An arginine on a strand of the target lay within reach of two binder loops at once, offering a positive tip for charge pairing and a long aliphatic stem for packing. The target was a pyridoxamine 5'-phosphate oxidase N-terminal domain-containing protein from Actinomycetes, and the binder was a nanobody of 112 residues.

Target sequence: MADDTYDPRTLIADSSLGILATIRANGLPQLSPVTTVYDRDADTVLVSMTAGRAKTVNLRRDPRAAVEFTSADGYTWATAEGAVTLTGPGTEPDGPEVDALVEYYRRGAGEHPDWDEYRSVMVSDRRVLMTLHIERVYGEKLR

Starting nanobody: EVQLVESGGGLVQAGGSLRLSCVASGIDFSEAILAWYRQPPGNERDWVATILEFKTEYADSVKGRFTVSRDNAKNTLYLQMNSLEPEDTATYYCWDMNSGIWGQGTLVTVSS

Here is the predicted structure of the unmutated complex.
Amino acid sequence: MADDTYDPRTLIADSSLGILATIRANGLPQLSPVTTVYDRDADTVLVSMTAGRAKTVNLRRDPRAAVEFTSADGYTWATAEGAVTLTGPGTEPDGPEVDALVEYYRRGAGEHPDWDEYRSVMVSDRRVLMTLHIERVYGEKLR
Amino acid sequence: EVQLVESGGGLVQAGGSLRLSCVASGIDFSEAILAWYRQPPGNERDWVATILEFKTEYADSVKGRFTVSRDNAKNTLYLQMNSLEPEDTATYYCWDMNSGIWGQGTLVTVSS
């Protein structure tokens, strides 16, 4: 049964795993699996990443990105495209960069059992919050 | 280089419990997407559970009995297996989604 009223944002909101596409210096795509959190009010996809990873380096050079989502049965998919802003890495556990990662975690998982430890790890990991500002969404639901 | 080493397997009676460990090196463990699989004797590998940064997904056959956790300080992924049944007998593997690397496996035998 086809659902002609499918809104791709439904799958994005229901998903915790996506494939992030970034642009390498040579113009080829670089794809990697990422944990995602969708902020419906801001219409953004949030991803936490380490400052030195290829995806992070690519996004600092070229902020264009896409994240693709596919349902467990493979018959529903969505892609979100847009521009990225990167927040961090922060050097202060109580600073605004780490605050942003705390809110990312709270949205995705709720309260952390030890926020002081979480904040310290975000600093030592040099964690960066990627915010994808959605400019276009498309996808299909086939059954 | 990415390495995953499982341990903690053994022989246990039905209804019993075991905790498996998977020690990882060569990956950024705190952001890793990791999974447990199992291969029953003479069968294909079956998915057991996947852990993302803050969320865990379980196969229906183990939901409520198995729990995945991680210790980021030790780069170790755990699988706590409770209420074990003979059909849980398998070699258990951990797997890193980004690299595609498997561990060598640890054998769990559940006797009736």

Residues were numbered sequentially along each chain, without an antibody scheme. All structures and changes in binding were computed, and none was measured.

That arginine was target R127, which initially hydrogen-bonded to binder S30 in CDR1 and formed a salt bridge with binder E53 in CDR2. Binder D28 and E31 paired with another target arginine, R53. Binder I33 and M97 rested against target P33, and binder F54 lay between strand and helix residues of the target. Each mutant was built from and compared with the reference, meaning the best design so far.

Predicted affinity after E31→Y + E53→M + M97→W stood below that of the reference. The replacements removed the glutamates that had paired with target R53 and R127, and enlarged the CDR3 side chain lying on target L17 and P33. The mutant could not be placed reliably, so its contacts were unknown, and no single replacement could be blamed. The starting design remained the reference.

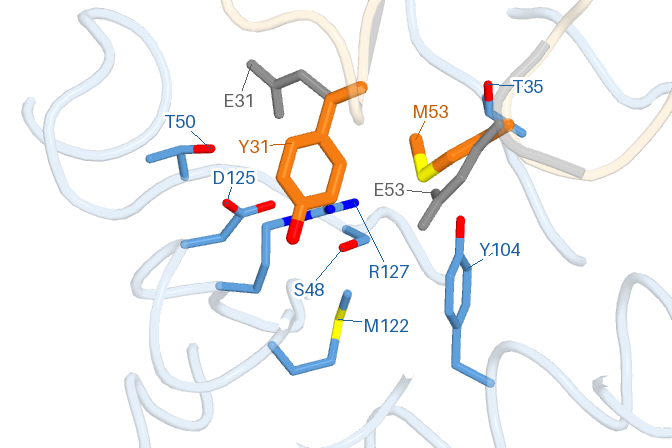
E31→Y + E53→M are laid onto the earlier pose near target T50, Y104 and R127, with old side chains gray, new ones orange and target residues blue. Only one of the repeated predictions is pictured each time, with dashes for its possible hydrogen bonds; the text counts only contacts that most of the models share.

The computed effect of L52→N on binding was positive. In CDR2, leucine had packed against target S16, L17 and T35. Asparagine stayed against T35 and hydrogen-bonded to S16, including its backbone, which suggested that this target loop suited a polar partner. Next door, binder E53 exchanged a hydrogen bond to target Y104 for packing against Y105. N52 was carried forward.

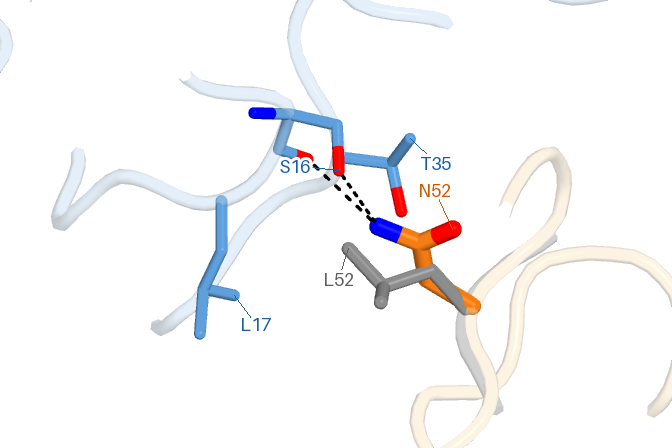
L52→N is shown with target S16, L17 and T35.

The binder was next altered by D28→E, and its modelled grip stayed about as it was. The CDR1 aspartate had hydrogen-bonded to and packed against target T50 while forming a salt bridge with target R53. Glutamate, one methylene longer, kept only the packing. The contacts did not explain why those losses cost so little. The reference kept D28.

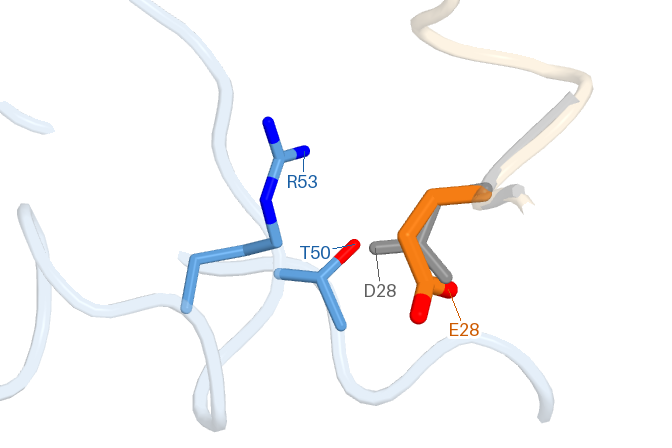
D28→E is shown beside target T50 and R53.

E53→Q made predicted binding weaker. The binder's glutamate had leaned on target Y105 and paired with R127, whereas the glutamine mutant had no dependable pose. Glutamine has nearly the same shape but no charge, so this replacement pointed to the salt bridge as the feature that mattered. E53 was retained.

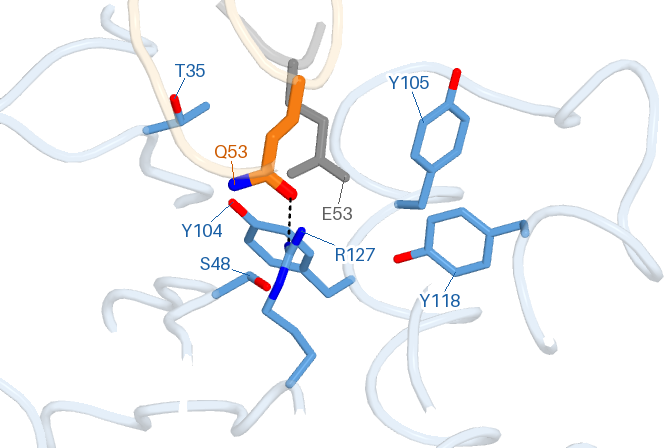
E53→Q is shown among target Y104, Y105, Y118 and R127.

After N98→E, expected affinity rose above that of the reference. The CDR3 asparagine had only grazed target S32, P33 and R53, but glutamate formed a salt bridge with target K55. Its added reach and negative charge probably put a little-used position to work against a basic part of the surface. E98 joined N52 in the reference.

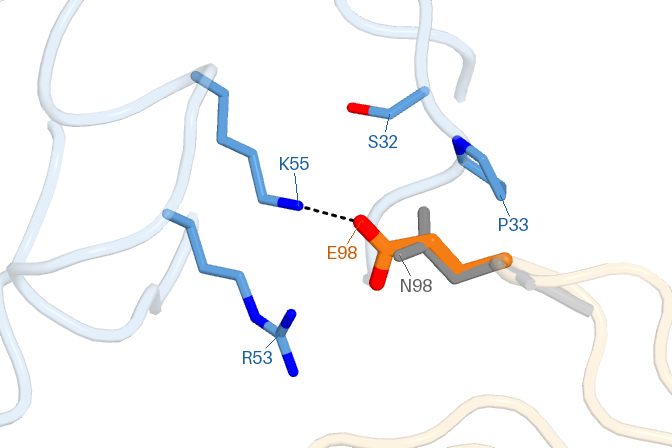
N98→E is shown with target S32, P33, R53 and K55.

I27→Y had a negative effect on computed binding. The CDR1 isoleucine had made no lasting contact with the target, and tyrosine merely brushed target R53. Meanwhile, binder D28 lost its salt bridge to that arginine and sat near the like charge of target D125. The ring may have disturbed its neighbour while adding little itself, and it was not kept.

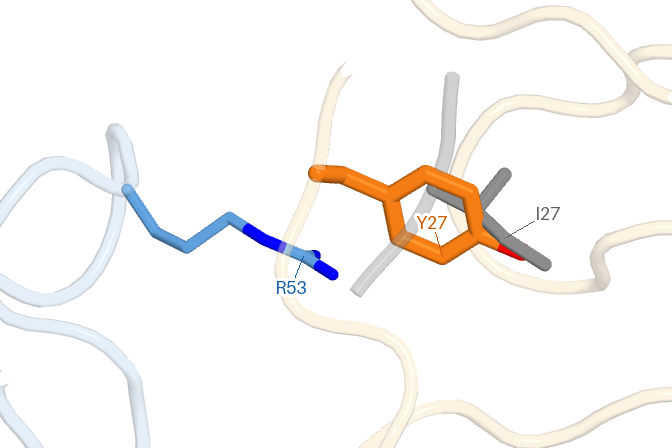
I27→Y is shown near target R53.

With I27→L at the same position, the predicted grip was essentially unchanged. Neither isoleucine nor leucine engaged the target steadily, so exchanging aliphatic side chains of equal size presumably left the interface alone. I27 stayed in the reference.

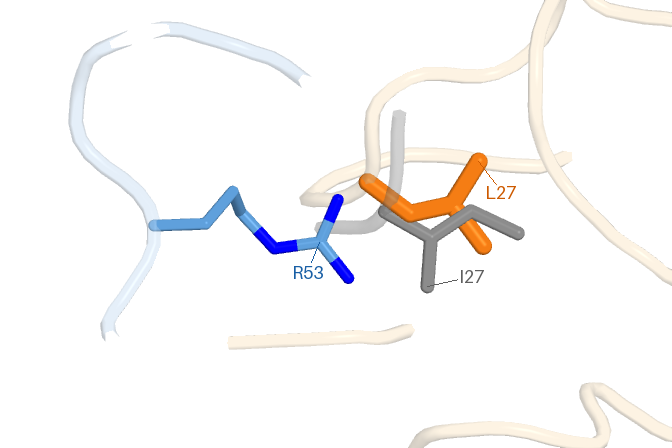
I27→L is shown with target R53.

S30→K + E31→Q + E53→Y weakened modelled binding. Binder K30 traded serine's hydrogen bonds to target D125 and R127 for a salt bridge with D125 and packing against V121. Binder Q31 hydrogen-bonded to and lay against target R127, where glutamate had bonded to T50. Binder Y53 packed against target T35, Y104 and Y105, but lacked the salt bridge to R127. That loss may have outweighed the new contacts, in line with E53→Q, although the replacements were not separated here. None was kept.

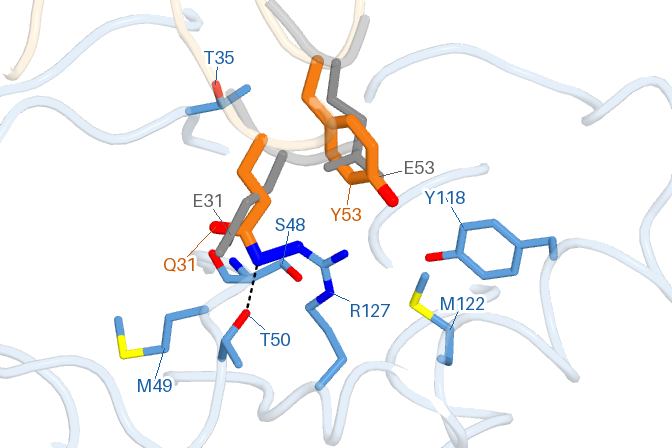
E53→Y + E31→Q are shown with target T35, S48, M49, T50 and R127.

Predicted affinity after I33→S fell far below that of the reference. The CDR1 isoleucine had covered target P33 and V34, whereas serine scarcely reached target L17 and T35. Binder N52 also lost its bond to the backbone of target S16 and its packing against T35. A small polar side chain probably left a hydrophobic patch uncovered and unsettled CDR2 as well. I33 was retained.

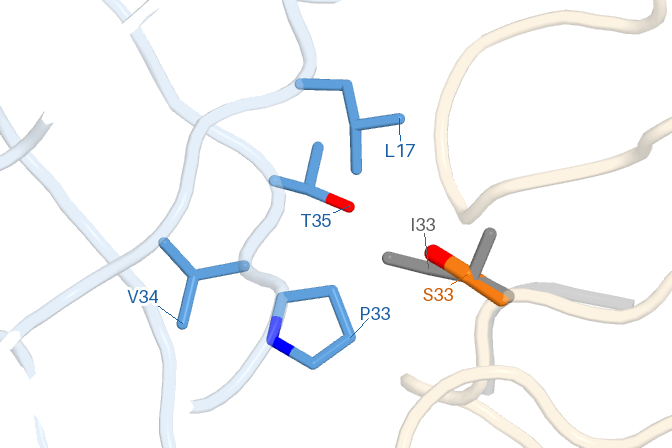
I33→S is shown against target L17, P33, V34 and T35.

The expected effect of F54→W on binding was negative. In CDR2, phenylalanine had nestled among target T35, V37, Y104, Y105, G108 and A109. Tryptophan kept most of these partners, losing Y105 and reaching S16. Binder E53 regained its hydrogen bond to target Y104, while binder E31 lost its bond to target T50. The larger ring perhaps fitted this hollow less well, and the reference kept F54.

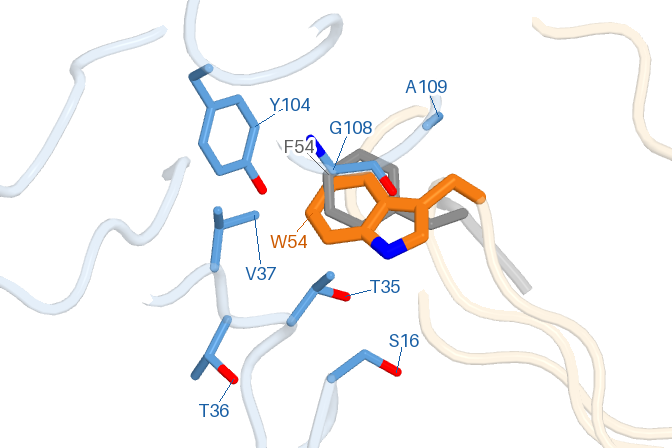
F54→W is shown among target S16, T35, V37, Y104, G108 and A109.

The binder was then altered by S30→L + I33→F + F54→Y, which greatly loosened its computed grip. No trustworthy pose emerged. Leucine could not supply serine's side-chain hydrogen bonding to target D125 and R127, and the other replacements added bulk at positions already packed against the target. Any of these could have contributed, and all were discarded.

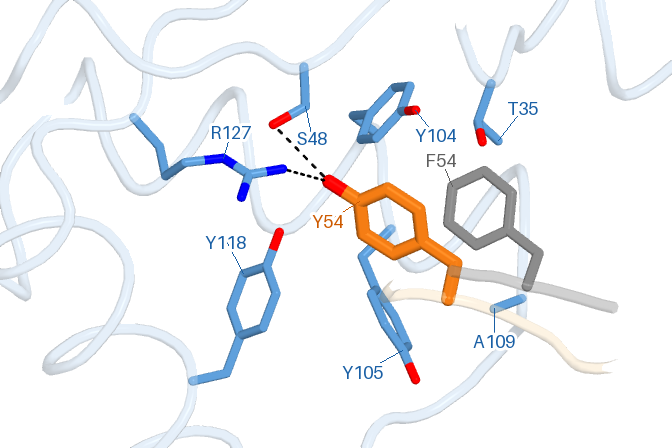
F54→Y is shown with target T35, Y104, Y105 and A109.

E31→I made predicted binding stronger. In the reference, this CDR1 glutamate had offered just a hydrogen bond to target T50. Isoleucine instead packed against target S48, M49 and R127. Binder E53 recovered its bond to target Y104, and binder N52 lost its bond to the backbone of target S16. Nonpolar packing may have served better here than a carboxylate, which is costly to take out of water. I31 was carried forward with N52 and E98.

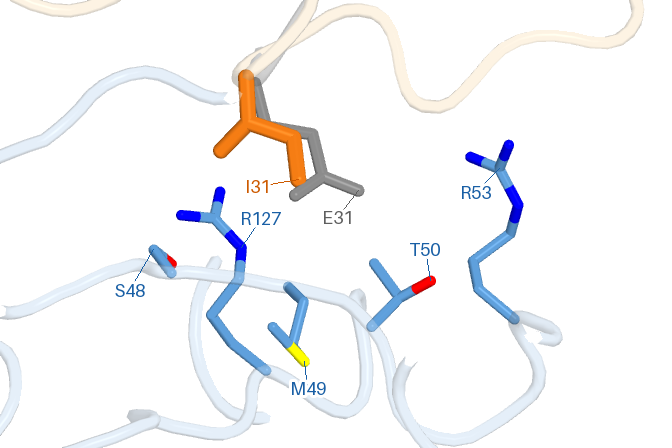
E31→I is shown with target S48, M49, T50, R53 and R127.

Modelled affinity after D28→G + S30→G + I31→E stood below that of the reference. The glycines were left almost out of contact, giving up D28's hold on target T50 and R53 and S30's bonds to target D125 and R127. The restored E31 hydrogen-bonded to target T50, paired with R53 and packed against M49 and R127. Elsewhere, binder E53 lost its bond to target Y104, and binder D71 came near the like-charged target E117. Lost side chains and a more flexible CDR1 were plausible causes, as was undoing I31. The reference did not change.

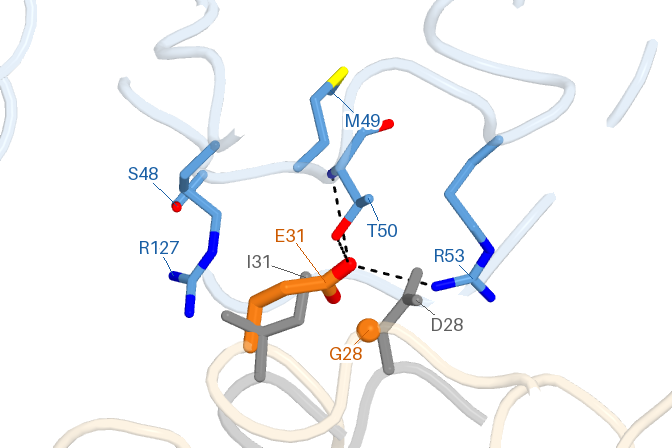
I31→E + D28→G are shown with target M49, T50, R53 and R127.

The effect of D28→E + S30→T + F54→L on predicted binding was positive. Binder E28 reproduced aspartate's contacts with target T50 and R53. Binder T30 kept the hydrogen bonds to target D125 and R127 and, with an extra methyl group, also packed against V121. Binder L54 held all of phenylalanine's partners except target V37. Binder K55 settled against target S16, while binder E53 lost its bond to target Y104. The added packing may have helped, but the gain belonged to the set, since only D28→E had been tried alone, with a neutral result in an earlier reference. All three were adopted.

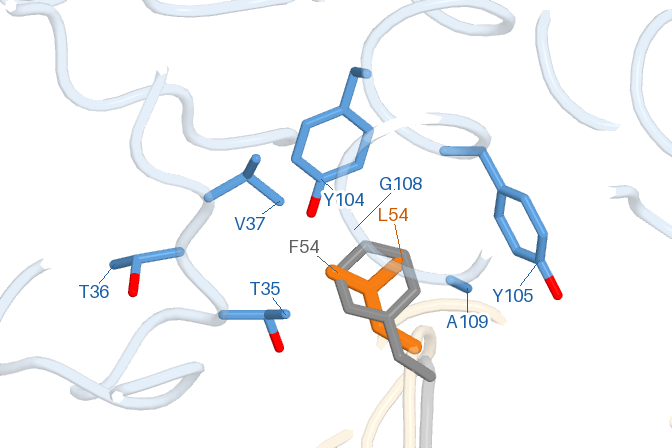
F54→L is shown among target T35, V37, Y104, Y105, G108 and A109.

When the binder was altered by I33→V, its expected grip loosened. Valine, only one carbon smaller, gave up the packing against target P33 and V34 and just skimmed T35. Binder E98 also lost its packing against target P33. Together with the serine mutant, this suggested that the position needed reach as well as hydrophobicity. I33 stayed.

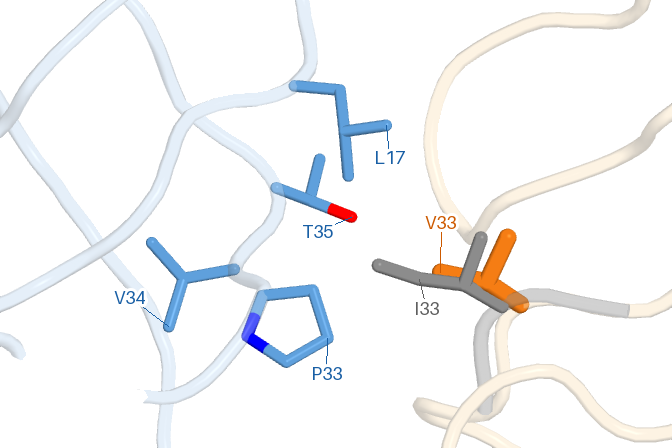
I33→V is shown beside target L17, P33, V34 and T35.

The best design overall carried D28→E + S30→T + E31→I + L52→N + F54→L + N98→E. It was predicted to bind far better than the starting nanobody, and its interface was modelled with confidence.

Final nanobody: EVQLVESGGGLVQAGGSLRLSCVASGIEFTIAILAWYRQPPGNERDWVATINELKTEYADSVKGRFTVSRDNAKNTLYLQMNSLEPEDTATYYCWDMESGIWGQGTLVTVSS

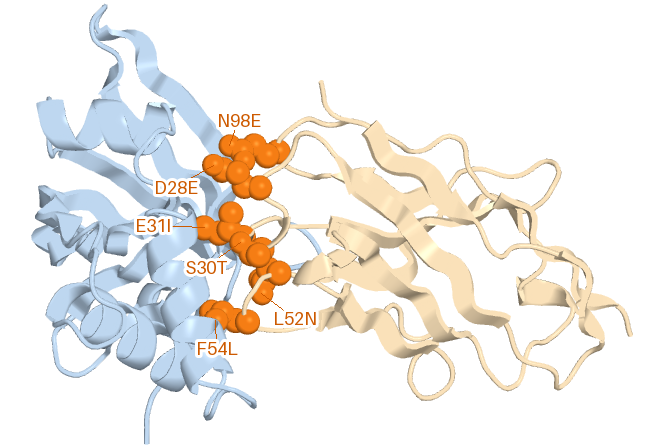
The final complex is shown with the target pale blue, the binder pale orange and the side chains that differ from the start as orange spheres.

The predictions favored a binder that combined closely fitted aliphatic side chains with acids facing the target's basic residues. For packing, they favored binder I33 over target P33 and V34, and binder I31 against target S48, M49 and R127. Binder position 54 accommodated leucine or phenylalanine between target T35 and the helical residues Y104, Y105, G108 and A109. Binder M97 covered target L17 and P33, though it was never varied alone.

For charge, they favored binder E53 opposite target R127, binder E98 opposite target R53 and K55, and either acid at binder position 28 beside target T50 and R53. Small hydrogen-bonding side chains completed the interface, with binder N52 at target S16 and threonine or serine at binder position 30 facing target D125 and R127. The changes to avoid were shrinking binder I33, neutralizing binder E53, and placing tryptophan at 54 or tyrosine at 27. Glycines at 28 and 30 and phenylalanine at 33 were also disfavored, though only as parts of combined replacements.